# Mutating a minibinder against an Acidobacteriota DUF3224 protein

The target was a DUF3224 domain-containing protein from an Acidobacteriota bacterium.

Target sequence: MLGDLLYEETGQVTGIEVLPPEDGGVVLKVSLQAAGTIQGVAHTSIWTYTSTTRPDGSVFGQGRGVMTTADGDVVHLLGRASDQSGGPGSPTRYRGAFHFHTQSEKFSRLNGIAAVFEYDVEADGSSKAKIWEWT

Starting binder sequence: SDDDDRLKITLIRIEKLDDGRVVYTLRIEYRGETKDIPVEKPSDRASPESVVAEAAMEALEAIEKLQ

Predicted complex (target, then binder):
Amino acid sequence: MLGDLLYEETGQVTGIEVLPPEDGGVVLKVSLQAAGTIQGVAHTSIWTYTSTTRPDGSVFGQGRGVMTTADGDVVHLLGRASDQSGGPGSPTRYRGAFHFHTQSEKFSRLNGIAAVFEYDVEADGSSKAKIWEWT
Amino acid sequence: SDDDDRLKITLIRIEKLDDGRVVYTLRIEYRGETKDIPVEKPSDRASPESVVAEAAMEALEAIEKLQ
């Protein structure tokens, strides 16, 4: 079901802004910067996602990241997830799916796969994420 | 009209205190007024996202009561 770990990062939330409500719920724009490894290669990345808290209390996130390596590889990551933590005052615990888009030859196989991920954020805004290939 | 009545909340600072608490500074803008408000949370019961979401829900509820 799940393959090897493809991608690992640690990061920091750098900004949050309230956007106009959608679907009757609060919408946030969240930004972060991160670094880690992709298939053993060091990367840095920047991310922007929206977080929607619906009237029933469910939280849905979707967004994109751009990852770069020292060799000049650029990989776009697109994700959607639900927050698995409960209620007000909870830490952030997203679980979801990622897809990739790149013109990098080194990482071209990523264009053909689907992946699942975990993304956790602590109170101080530090984050950790892991992505596995779904096979 | 949307610009005149738009609520804006921005997280501008996260500060971790020595005792493990975390303070979030939120900038709230509404109808030309701006206010920076500290929100304090224990480190095991919050994230920046959940704090801002809670503040936004409370502010929107307060605005609805004024209308």

All structures were predicted, and every change in binding was computed from them rather than measured.

1. The first variant put Y24->M, S43->Y and S47->L into the starting binder, and predicted affinity was far lower. Originally, Y24 on the binder's second strand hydrogen-bonded to the backbone of target A123, which binder loop residue S43 only grazed. Binder S47 lay against target P91 and hydrogen-bonded to T92. Methionine and leucine lack the hydroxyls for such bonds, a plausible cost, but the variant could not be placed reliably on the target. The starting design remained the baseline.

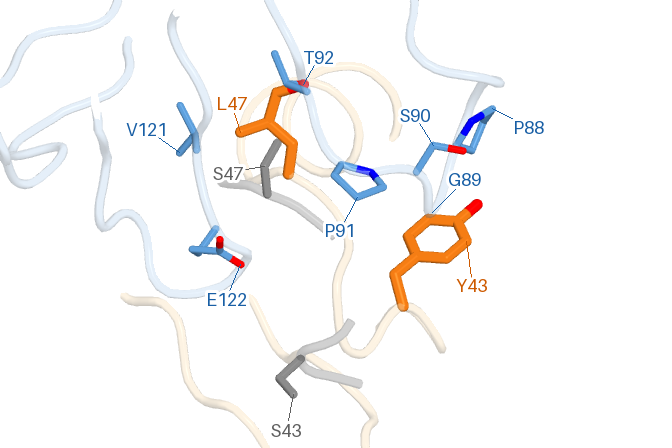
Binder S47->L and S43->Y near target G89, P91, T92 and E122, with old side chains gray, new ones orange and target residues blue. Each close-up shows one of several predicted models, with close polar atoms joined by dashes; the text counts only contacts that most of the models share.

2. Combining I14->Y, V22->W and S50->N gave a much poorer predicted binder. The new aromatics on the first and second strands kept their predecessors' contacts, with Y14 extending from target D124 to G125 and W22 from target A123 to D124. In the helix, N50 retained serine's hydrogen bond to the target S90 backbone and added one to G87. However, backbone hydrogen bonds from binder L11 to target I16 and from binder A46 to target A123 disappeared, suggesting that the extra bulk shifted how the binder sat.

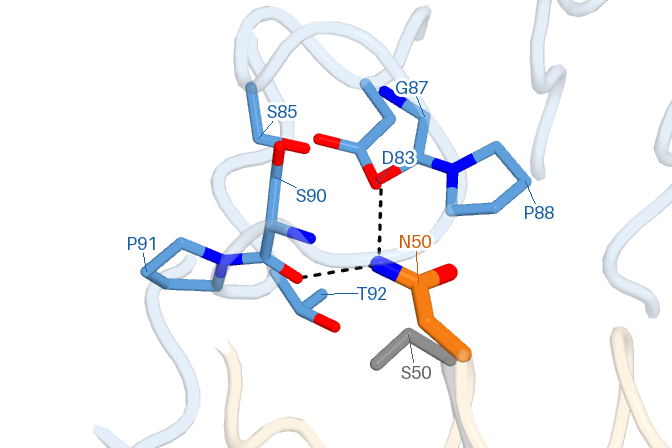
Binder S50->N beside target G87, P88 and S90.

3. I9->N, S50->D and M57->L were together expected to hurt badly. In the baseline, I9 on the binder's first strand met target V18 through both backbone hydrogen bonding and packing, while helix residue M57 rested on target V26. Asparagine may have been too polar for that valine surface, and aspartate may have suited the target S90 backbone less well than serine. No dependable complex emerged against which to check either idea.

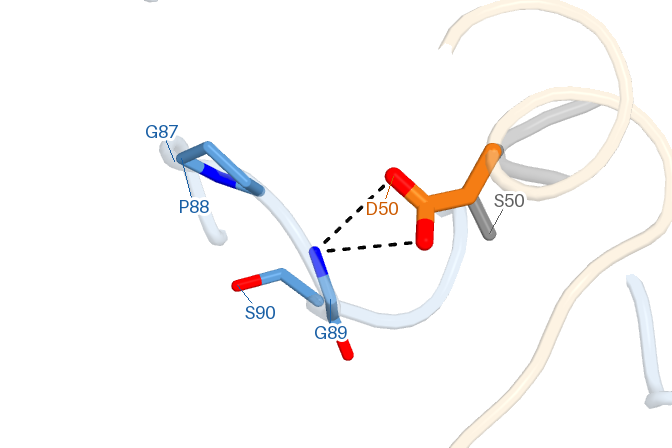
Binder S50->D with the target loop from G87 to S90.

4. The single mutation T10->R produced a better predicted binder. Threonine, on the first strand, had only brushed target I16, whereas the longer arginine lay against target E17. A positive side chain beside a glutamate probably supplied favorable electrostatics as well as packing, although the modelled contact was not identified as a salt bridge. R10 was carried forward in the new baseline.

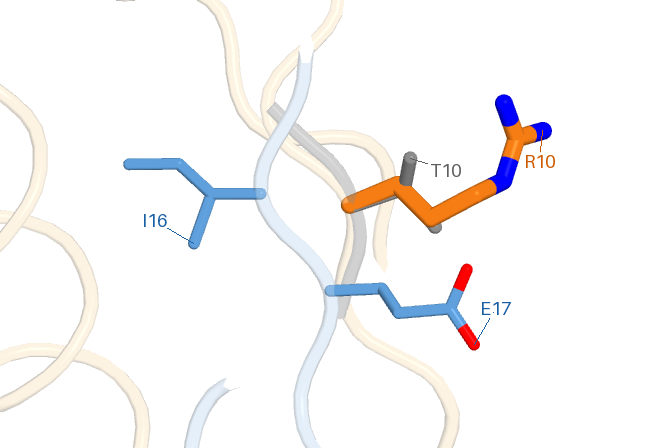
Binder T10->R next to target I16 and E17.

5. With I9->V, R45->K and A53->V, predicted affinity was essentially unchanged. Binder V9 preserved isoleucine's interactions with target V18, and loop position 45 stayed peripheral. In the helix, V53 packed against target V26, L28 and T53, which alanine had scarcely reached. The added packing may have been offset by losses elsewhere, including the backbone bond between binder A46 and target A123. The variant was not kept.

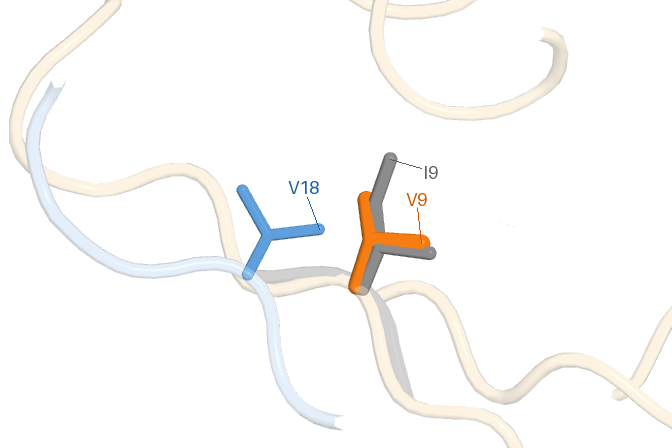
Binder I9->V beside target V18.

6. I9->V, S43->A and A56->Y were predicted to be harmless as a set, but brought no gain. Binder V9 again behaved like isoleucine, and A43 remained at the fringe of target A123. Helix residue Y56 covered target V18 and V26, just as alanine had, so there appeared to be room for a ring. Elsewhere, binder P48 gained contact with target V121, while the hydrogen bonds from binder A46 and S47 to target A123 and T92, respectively, were lost. The baseline stood.

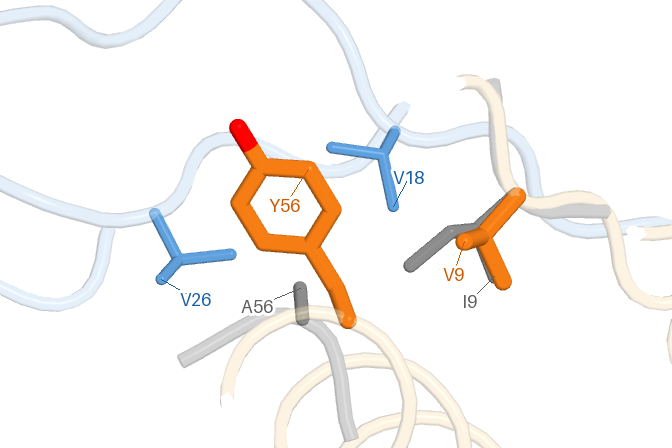
Binder I9->V and A56->Y with target V18 and V26.

7. Predicted affinity fell sharply with R10->S, P42->A and A56->L. Serine gave up arginine's contact with target E17, and its binder neighbors I9 and L11 lost their backbone hydrogen bonds to target V18 and I16. Binder position 42, on the third strand, remained marginal, and L56 still touched target V18 and V26. Loss of the strand pairing was the likeliest explanation, though no single mutation could be blamed for it.

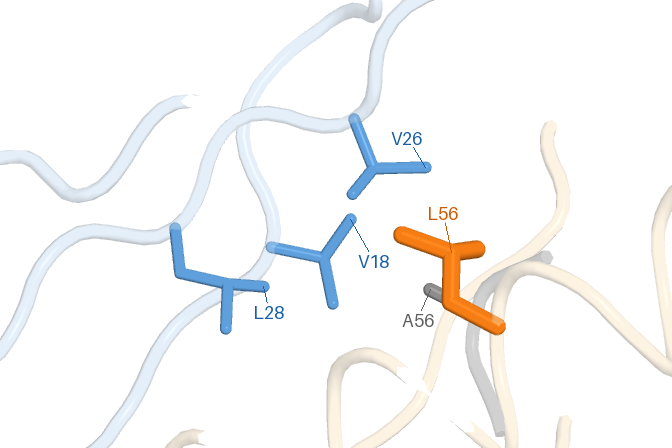
Binder A56->L near target V18, V26 and L28.

8. The variant carrying R45->Q, E49->M and A53->S was a poorer predicted binder. E49, early in the binder's helix, had hydrogen-bonded to target Y49, S51 and Y94, all hydroxyl-bearing residues well suited to a carboxylate. Methionine made none of those bonds and instead lay among target L28, V30, T92 and V121. Binder S53 touched target V26, and Q45 stayed at the edge. Packing apparently failed to replace the polar network, although the other mutations may have contributed.

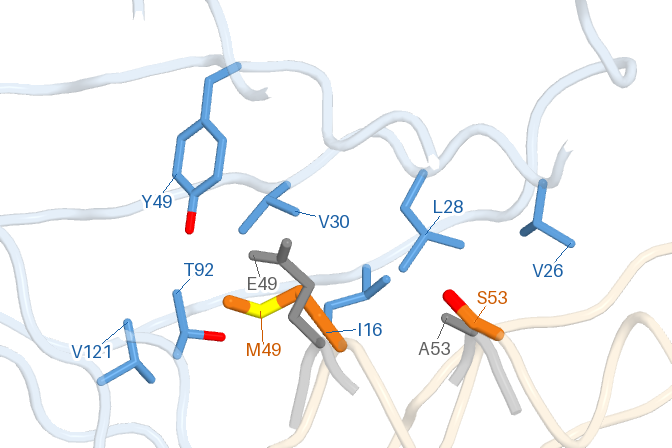
Binder E49->M and A53->S among target V26, L28, V30, Y49, T92 and V121.

9. On its own, M57->R was expected neither to help nor to hurt. Methionine had rested against target V26, whereas arginine made only glancing contact with it. This helix position therefore seemed to contribute little, despite sitting at the interface. The baseline kept M57.

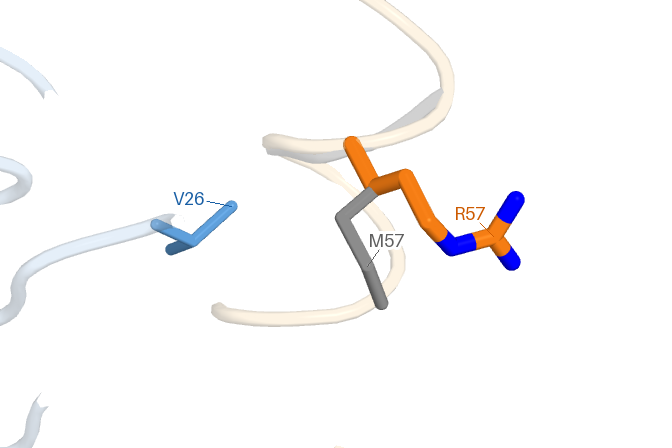
Binder M57->R beside target V26.

10. K16->P, A53->V and A56->Y together raised predicted affinity. On the first strand, P16 settled against target D124, where lysine had made no consistent contact. Binder V53 reached target V26, L28 and T53 more fully than alanine, and Y56 lay over target V18 and V26, a reasonable match for this largely nonpolar patch. Binder P48 and E49 gained packing, while I9 and S47 lost some, and A46 lost its bond to target A123. Since V53 and Y56 had each appeared in neutral variants, the gain could have come from proline or from the combination. All three mutations entered the baseline.

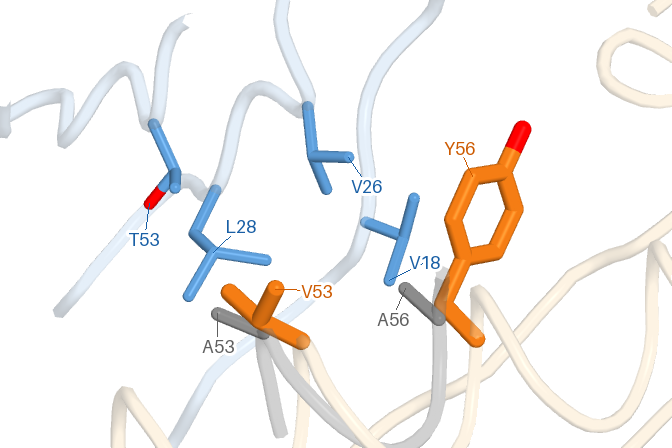
Binder A53->V and A56->Y with target V18, V26, L28 and T53.

11. Adding I9->V, R45->K and K65->R left predicted affinity about where it was. Binder V9 kept the backbone bond to target V18 and restored the packing that I9 had lost there. K45, like arginine, only skimmed target G89, and position 65, late in the binder's helix, had no regular partner with either side chain. These conservative swaps were not retained.

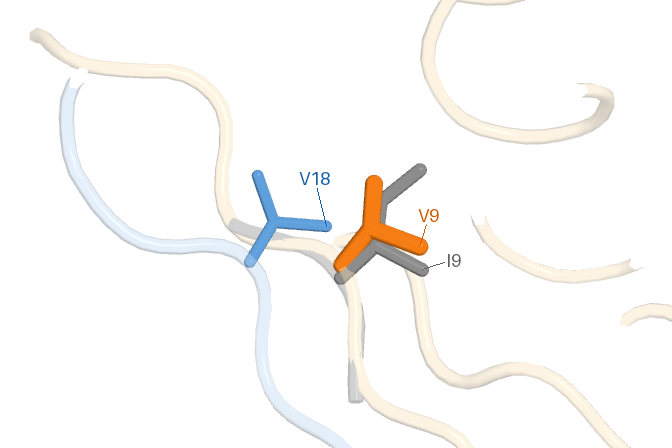
Binder I9->V next to target V18.

12. I9->Y alone was predicted to be harmful. Tyrosine preserved the backbone bond to target V18 and added packing against it, and other contacts were gained elsewhere, so the contacts did not explain the decline. One possibility was that this strand position preferred a compact, beta-branched residue such as isoleucine or valine.

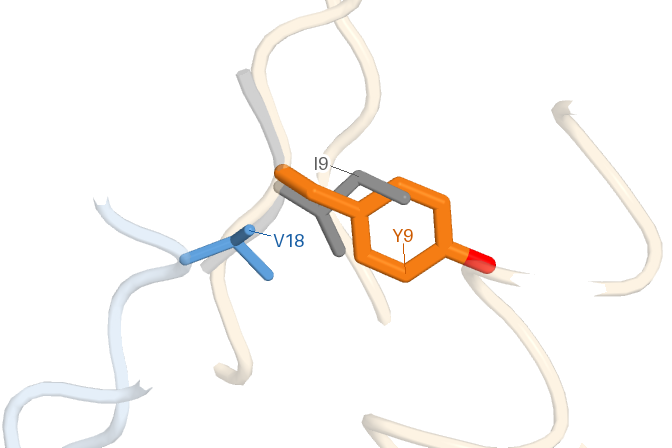
Binder I9->Y alongside target V18.

13. A46->L, E49->Q and S50->V yielded lower predicted affinity. In the binder's loop, L46 lost alanine's backbone hydrogen bond to target G89, and S47 came away from target P91. V50 lost serine's faint contact with target G89. Binder Q49, however, maintained the hydrogen bonds to target Y49, S51 and Y94. That pointed toward the loosened loop as the cause, although removing glutamate's charge could also have mattered.

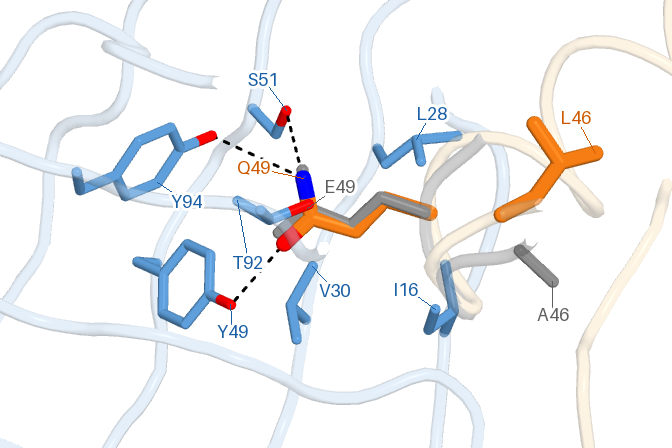
Binder E49->Q and A46->L with target L28, V30, Y49, S51 and Y94.

14. D4->E, L11->K and E49->F made a far poorer predicted binder. Binder loop residue D4 had no stable target partner, but L11 had paired with and packed against target I16, and E49 had bonded to the target's hydroxyl cluster. Lysine brought charge to a nonpolar contact, while phenylalanine offered that cluster bulk without a polar group. Either could have been responsible, but the modelled complex was too uncertain to show the new contacts.

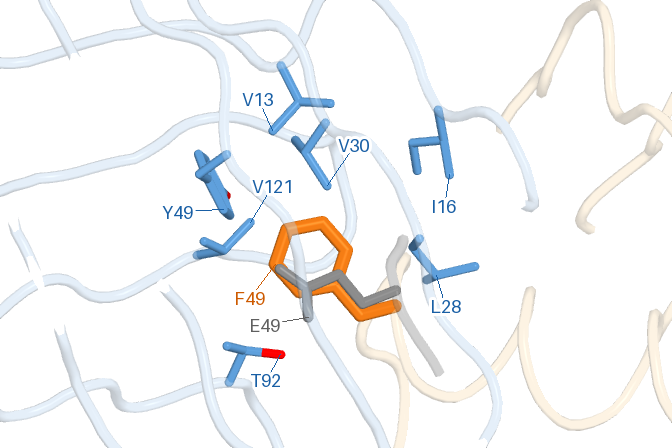
Binder E49->F amid target I16, L28, V30 and Y49.

15. R13->K was predicted to be harmless, with no benefit either. Neither arginine nor lysine at this first-strand position engaged the target consistently, and the swap preserved the positive charge, which probably explained the indifference. The baseline retained R13.

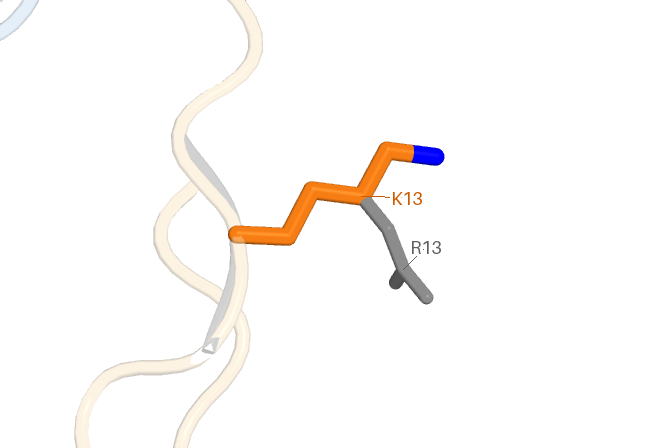
Binder R13->K, with no target residue near enough to be drawn.

16. R10->F, L11->R and P16->V were expected to hurt severely. In the baseline, these first-strand residues had contacted target E17, I16 and D124, respectively. No trustworthy binding arrangement was found for the variant, so any explanation was tentative. It removed the positive charge beside target E17 and, like variant 14, replaced the leucine facing target I16 with a charged residue.

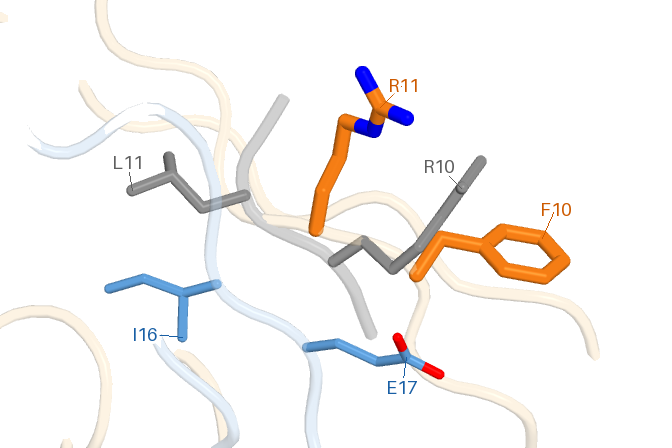
Binder L11->R and R10->F laid onto the earlier design's pose, beside target I16 and E17.

The best design was variant 10, a better predicted binder than the start, with a confidently modelled interface. It carried T10->R, K16->P, A53->V and A56->Y.

Final binder sequence: SDDDDRLKIRLIRIEPLDDGRVVYTLRIEYRGETKDIPVEKPSDRASPESVVVEAYMEALEAIEKLQ

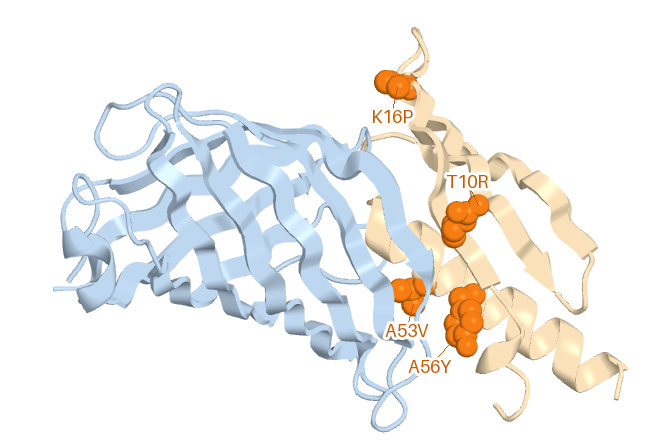
The whole final complex, with the target pale blue, the binder pale orange and side chains that differ from the start as orange spheres.

The predictions favored a binder whose first strand paired with target V18 and I16 through the backbones of positions 9 and 11. That strand did best with isoleucine or valine at 9, leucine at 11, and arginine at 10 facing target E17, the only gain traced to a single mutation. In the helix, they favored glutamate at 49 for hydrogen bonding to target Y49, S51 and Y94. Around it came largely nonpolar packing: P48 against target V121 and A123, and V52, V53 and Y56 across the patch formed by target I16, V18, V26 and L28. Binder I14, P16, V22 and the hydrogen-bonding Y24 held the target loop at A123 and D124, while the small binder residues A46 and S47 fitted against target G89 and P91.

The predictions disfavored tyrosine at binder position 9. On the weaker evidence of combined mutations, they also argued against positive charge at 11, hydrophobic replacements at 49, and larger side chains at 14, 22, 46, 47 and 50. Extra contacts alone did not ensure higher predicted affinity, and the variants that lost strand pairing were much poorer predicted binders despite gaining contacts elsewhere.